User: The target is sirohydrochlorin cobaltochelatase from Streptomyces.

Target sequence: MLVVAVHGSTAPEAAATVGRLVRALGVPALVGHLDGQRPSLADVLARNPGATVVPLLLGDGFHRRVDIPAVARRFRCTVTDGLAEEPDVARAVHERLLAANGPGDAVVVAGAGSTRPHGNDGTRAAVRELSAAHPDIPVLDAYCAAASPTVPERGAQLENAGCRRITIAAHLLAPGRFTRALDALAAATSGVHAVSAPIADHPILARLVLNRYESVRPEVLAA

Starting minibinder: MTDAEVRAEFRRIAARFDFPPAEKRRHEERQFYIYKRHRLTPADALQHLENTLEGFDRQARAAR

Predicted complex (target, then binder):
């Protein structure tokens, strides 16, 4: 059984976003939440021994390194690699930027943020891909929490420098606290033109989840 | 850092990549324009150039 481990969110639209991802998988799949929502990952794995867990995370934080492996080990489940730094994640971010009528005259790639040495490598990988796609404008990282510069700081820097049509490219999976903060910033900052949509429901993400699931399945039915 | 020092650092970064010399010069000049136009710190300007060239390099390898 494929189980997609998601962070969890109190935003009502988060369930709809994850639901679109699950439908796009085209195979039976369950969702287990790491925080704040039911069913928890532990609840799902208790009912599905031997499941394969795909972490739907863009960072390499505590959940990815500790929580998911511990729960999976308890119920004898397999955990795949996550999605951090996958080039196709950057392509999904880029397509959502274009759908928001970006890039404008500058792009802020907004990651969740991490204090760990490699915790922001996924956001930086997205910056590299978007920078190559739009080499004539600044494309710069910023963070919603835990890392510098913050998204408000980067937005203010670019506005002060004369940018008037800044687009925020959300390096985020689902609606939640951070997307609400980005929307509020855009509403309060005339130089910020738009915020792109999070990417968990992008068709590319469904393909990545399936690829992770298939990559660790031994020949289950050799017959 | 002075503008001359920043340009020298751009050249050092570009030298790490396997692009034709004329293309490297175009990347360096574009980056200097962005650096000045948007009053980036030298650190941000250097990181932005490196990010852009790494992106081009990765895409060129993937097309193979």
């Amino acid at each position: 059984m494929l189980v997609v481990a998601v962070h969890g969110s109190t935003a009502p639209e988060a369930a709809a976003t994850v639901g679109r991802l699950v439908r796009a998988l085209g195979v039976p799949a369950l969702v287990g939440h790491l925080d704040g929502q039911r069913p928890s990952l532990a609840d799902v794995l208790a009912r599905n021994p031997g499941a394969t867990v795909v972490p739907l995370l863009l960072g390499d934080g505590f959940h990815r390194r500790v929580d998911i492996p511990a729960v999976a080990r308890r119920f004898r489940c397999t955990v795949t690699d996550g999605l951090a730094e996958e080039p196709d994640v950057a392509r999904a971010v880029h397509e959502r930027l274009l759908a928001a009528n970006g890039p404008g005259d500058a792009v802020v790639v907004a990651g969740a943020g991490s204090t760990r040495p490699h915790g922001n490598d996924g956001t930086r990988a997205a910056v590299r891909e978007l920078s190559a796609a739009h080499p004539d404008i600044p494309v710069l990282d910023a963070y919603c929490a835990a890392a510098s510069p913050t998204v408000p700081e980067r937005g203010a820097q670019l506005e002060n420098a004369g940018c008037r049509r800044i687009t925020i490219a959300a390096h985020l999976l689902a609606p939640g606290r951070f997307t609400r903060a980005l929307d509020a910033l855009a509403a309060a900052t005339s130089g910020v033109h738009a915020v792109s949509a999070p990417i968990a429901d992008h068709p590319i993400l469904a393909r990545l989840v399936l690829n992770r699931y298939e990559s660790v399945r031994p020949e289950v039915l050799a017959a | 850092m002075t503008d001359a020092e920043v340009r020298a650092e751009f050249r050092r970064i570009a030298a790490r990549f396997d692009f034709p010399p004329a293309e490297k010069r175009r990347h360096e000049e574009r980056q200097f324009y962005i650096y000045k136009r948007h009053r980036l710190t030298p650190a941000d300007a250097l990181q932005h150039l490196e990010n852009t060239l790494e992106g081009f390099d990765r895409q060129a390898r993937a097309a193979r």

Advisor: Every structure and effect described here is a computed prediction, not a measurement, and real binding may differ.

User: What does phenylalanine in place of the binder's His38 do?

Advisor: It is predicted to strengthen binding, and this design becomes the current lead. Both rings reach from helix 2 to the target's Pro138 and Cys163, so the gain probably comes from a less polar ring suiting that nonpolar patch.

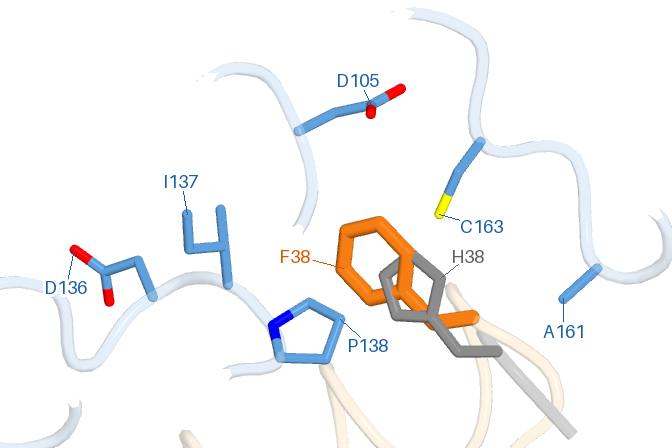
Phenylalanine (orange) in place of His38 (gray), with target residues including Pro138 and Cys163 in blue. Here and below, any dashes link polar atoms that lie close in one sampled model; a bond that most other predictions lack is treated as absent in the text.

User: And aspartate in place of Gln47, on binder helix 3?

Advisor: Predicted affinity increases, so the mutation is kept. Glutamine has no lasting target contact, whereas aspartate forms a salt bridge with the target's Arg124. That attraction seems to outweigh having the target's negative Asp141 nearby.

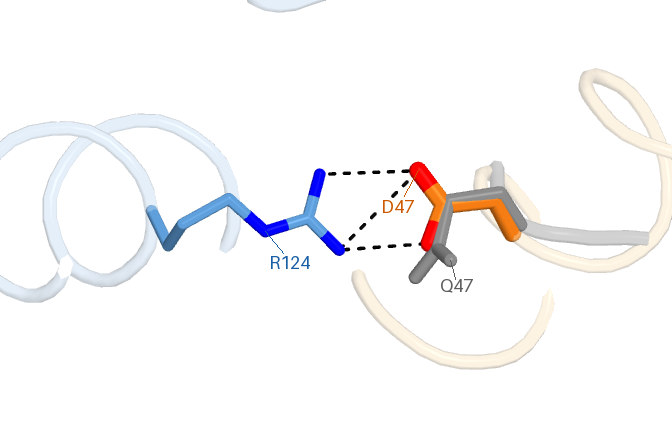
Aspartate in place of Gln47, with the target's Arg124.

User: What about tyrosine in place of Arg30, on binder helix 2?

Advisor: This is predicted to destabilize the complex greatly, and the current lead stands. Arginine lies against the target's Pro135 and Asp136 and hydrogen-bonds to the Pro135 backbone. Tyrosine keeps only the Asp136 contact, perhaps because its rigid ring cannot bring a donor to that backbone. The binder's Thr52 also loses contact with the target's Ser131.

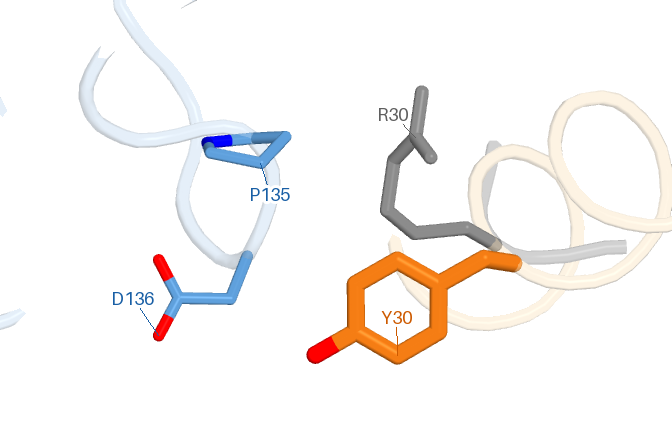
Tyrosine in place of Arg30, with the target's Pro135 and Asp136.

User: How does glutamate in place of the binder's Ala4 fare?

Advisor: It is predicted to be neutral and is not carried forward. Neither residue at this helix 1 position engages the target steadily, which likely explains why the added charge matters little.

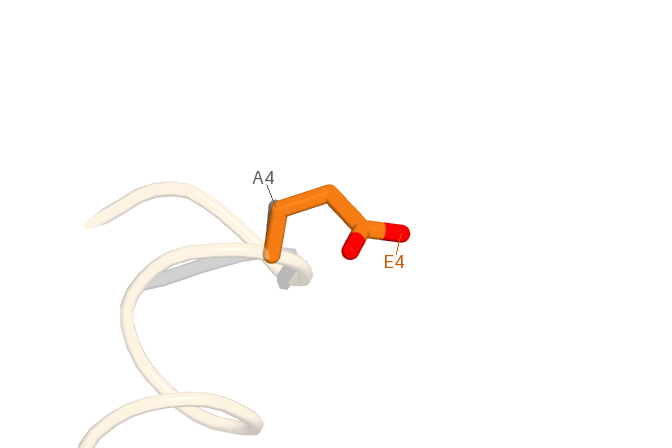
Glutamate in place of Ala4, with no target residue near enough to show.

User: This round puts leucine in place of Asn51 and valine in place of Phe56, both on binder helix 3. What happens?

Advisor: The modelled interaction gets stronger, and both mutations join the current lead. Leucine retains asparagine's contacts with the target's Val127 and Arg128 and adds Arg124, plausibly suiting the valine and the arginines' hydrocarbon stems. Valine still meets the target's Ala132 but gives up Pro135, while the binder's Thr52 gains a hydrogen bond to the target's Ser131. Neither mutation can be credited alone.

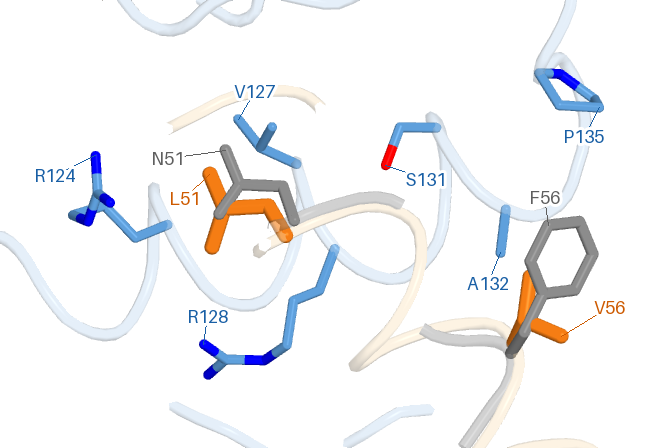
Leucine in place of Asn51 and valine in place of Phe56, with target residues including Arg124, Val127, Arg128 and Ala132.

User: What about leucine in place of the binder's Phe38, with methionine in place of Arg39 in the adjoining loop?

Advisor: Predicted affinity decreases sharply, so both are dropped. Leucine keeps the target's Pro138 but trades Cys163 for Leu158 and Ala161, and methionine loses arginine's contact with Ala161. The binder's Arg37 also loses its hydrogen bond to that alanine's backbone, although its Arg30 gains a salt bridge to the target's Asp136. Removing the ring may matter, but the two effects cannot be separated.

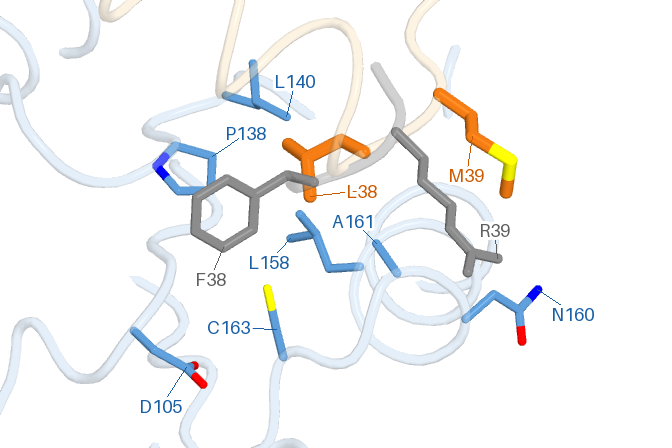
Leucine in place of Phe38 and methionine in place of Arg39, with target residues including Pro138, Leu158, Ala161 and Cys163.

User: And tryptophan in place of the binder's Asp47?

Advisor: It is predicted to be strongly deleterious, so aspartate stays. Tryptophan rests against the target's Arg124 but cannot form the salt bridge, probably a major cost. The binder's Asp44 also loses its hydrogen bond to the target's Gln157, and binder His48 parts from target Pro138.

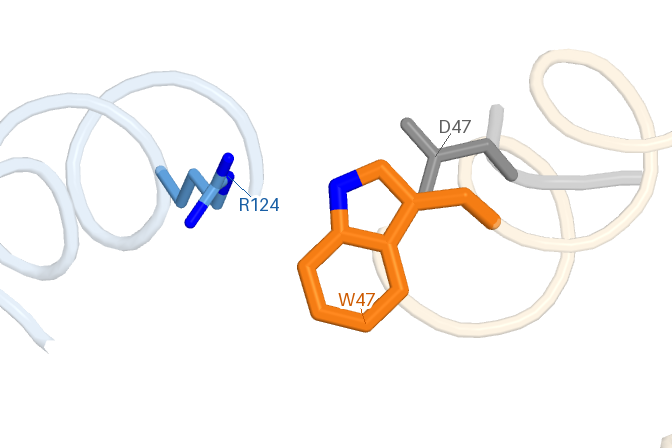
Tryptophan in place of Asp47, with the target's Arg124.

User: What does glutamine in place of Gly55 do on binder helix 3?

Advisor: The modelled interaction gets much weaker, and glycine is retained. Glycine only grazes the target's Arg128 and Ala132, while glutamine presses against both and hydrogen-bonds to Glu129. Elsewhere, binder Arg30 loses contact with target Asp136, binder His48 loses target Pro138 and Leu140, and binder Arg58 comes near the like-charged Arg128. A side chain here may wedge the helix out of position.

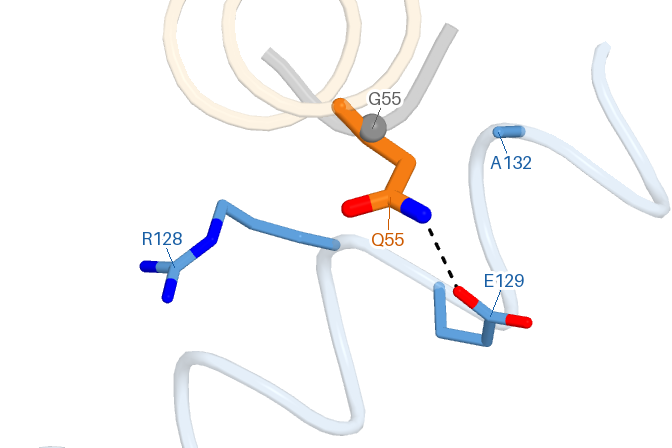
Glutamine in place of Gly55, with the target's Arg128, Glu129 and Ala132.

User: How about isoleucine in place of Arg37, on binder helix 2?

Advisor: This is predicted to weaken binding and is not kept. Arginine hydrogen-bonds to the backbone of the target's Ala161, which isoleucine merely brushes. The missing side-chain donor is a likely cause, though the binder's His48 also loses contact with the target's Pro138.

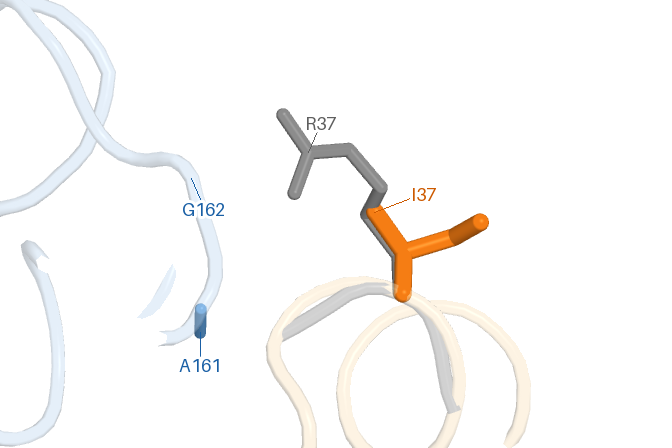
Isoleucine in place of Arg37, with the target's Ala161 and Gly162.

User: What happens with tyrosine in place of the binder's Phe38?

Advisor: Predicted affinity is essentially unchanged, so phenylalanine stays. Tyrosine covers the same target residues, Pro138 and Cys163, suggesting that the shared ring is what counts. The binder's Arg39, Asp44 and His48 lose their respective contacts with the target's Ala161, Gln157 and Pro138, and it is unclear why that costs so little.

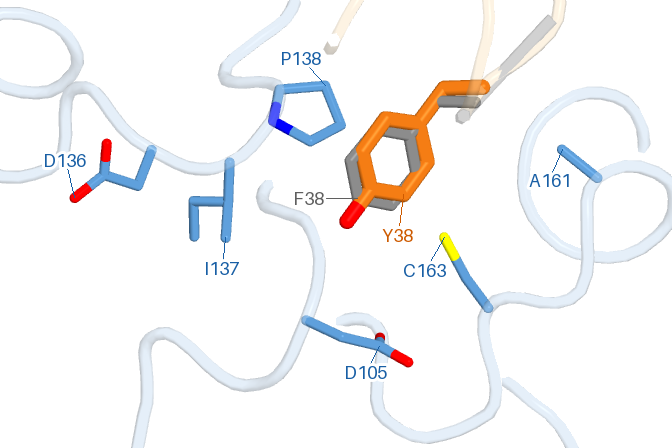
Tyrosine in place of Phe38, with target residues including Pro138 and Cys163.

User: And alanine in place of the binder's Val56?

Advisor: The mutation is predicted to destabilize the complex, leaving the current lead unchanged. Valine sits against the target's Ala132, whereas alanine hardly reaches it and is probably too small. The binder's Arg30 also exchanges its hydrogen bond to the target's Pro135 backbone for a salt bridge with Asp136.

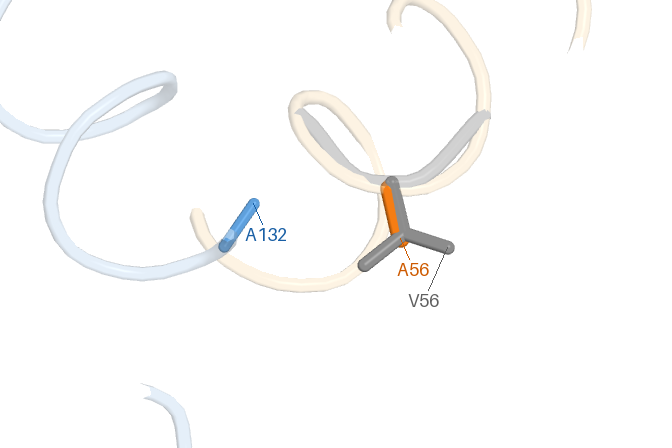
Alanine in place of Val56, with the target's Ala132.

User: This round gives the binder histidine in place of Phe38 and arginine in place of Asp47. What is the result?

Advisor: Together they are predicted to be deleterious, and neither is kept. Histidine meets the target's Pro138 but not Cys163. Arginine forms a salt bridge with the target's Asp141, yet brings positive charge against Arg124, aspartate's former partner. The binder's Arg39, Asp44 and His48 lose the same contacts as with tyrosine at position 38. Earlier rounds suggest that both mutations could contribute.

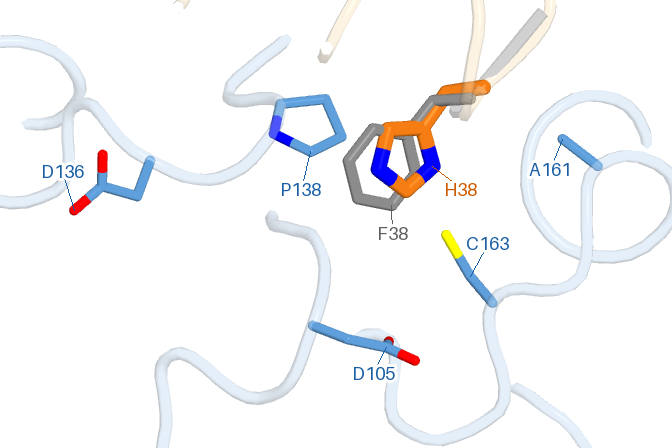
Histidine in place of Phe38, with target residues including Pro138 and Cys163.

User: What about tyrosine in place of His48 and glutamate in place of Arg58, both on binder helix 3?

Advisor: The pair is predicted to weaken binding greatly and is discarded. Tyrosine keeps histidine's contacts with the target's Pro138, Val139 and Leu140 and adds Ser131, but its backbone hydrogen bond goes to Ile137 instead of Val139. Glutamate pairs with the target's Arg128, giving up arginine's contact with Pro87 and salt bridge to Glu129. Binder Gln59 also loses its hydrogen bond to Glu129, and binder Arg30 its contact with target Asp136. The new contacts apparently fail to compensate, though either mutation could be responsible.

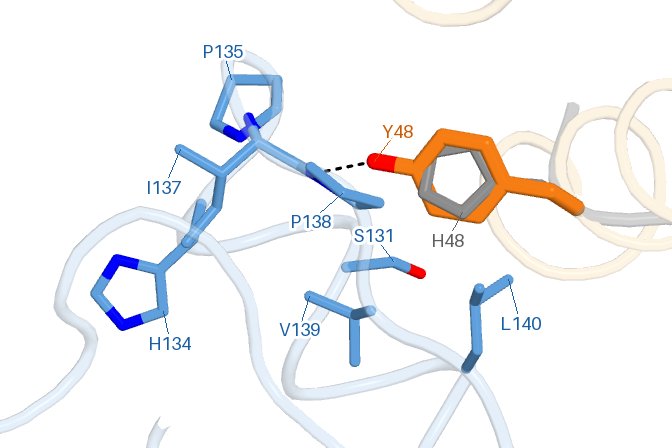
Tyrosine in place of His48, with target residues including Ser131, Ile137, Pro138 and Val139.

User: And lysine in place of the binder's Arg30, with serine in place of Gln59 on helix 3?

Advisor: Predicted affinity decreases, so the current lead holds. Lysine stays against the target's Pro135 and Asp136 and forms a salt bridge to the latter, but lacks arginine's backbone hydrogen bond. The shorter serine loses glutamine's hydrogen bond to the target's Glu129. Either loss could explain the result.

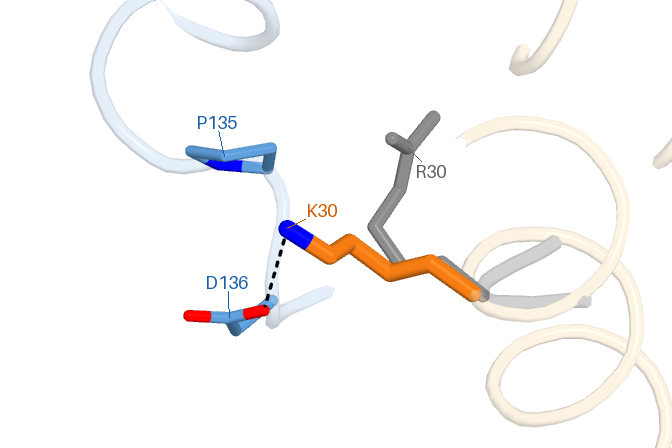
Lysine in place of Arg30, with the target's Pro135 and Asp136.

User: How does isoleucine in place of the binder's Val56 fare?

Advisor: The modelled interaction stays about as strong, and valine remains. Both branched side chains lean on the target's Ala132, so the extra carbon seems to add little.

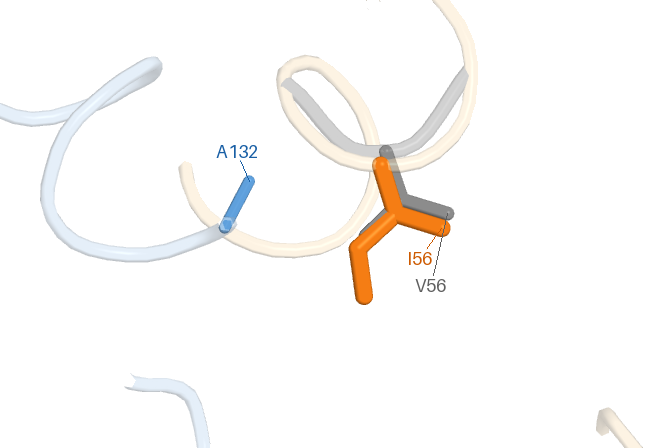
Isoleucine in place of Val56, with the target's Ala132.

User: Which design is best overall?

Advisor: The current lead, with phenylalanine in place of His38, aspartate in place of Gln47, leucine in place of Asn51 and valine in place of Phe56. It is predicted to bind far more strongly than the starting design.

Final sequence: MTDAEVRAEFRRIAARFDFPPAEKRRHEERQFYIYKRFRLTPADALDHLELTLEGVDRQARAAR

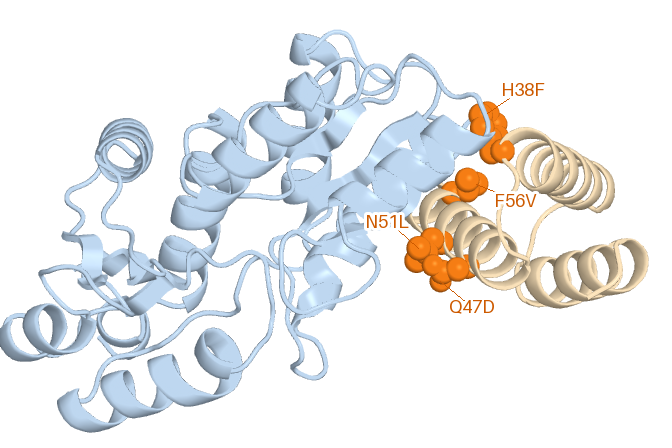
The final complex, with the target pale blue, the binder pale orange and the changed side chains as orange spheres.

User: What does this target want from a binder?

Advisor: The predictions favor phenylalanine or tyrosine at binder position 38, against the target's Pro138 and Cys163, and aspartate at 47, facing the target's Arg124. They also favor leucine at 51 together with valine or isoleucine at 56, although leucine's own contribution is not isolated.

They support keeping the binder's Arg30 and Arg37, which hydrogen-bond to the target's backbone. The case for its His48, at the target's Val139, and its Arg58 and Gln59, at the target's Glu129, rests only on paired mutations.

They disfavor trading binder Arg30, Arg37 or Asp47 for bulky uncharged residues, shrinking position 56 to alanine, and putting glutamine in place of Gly55, where added local contact appears to cost the wider interface.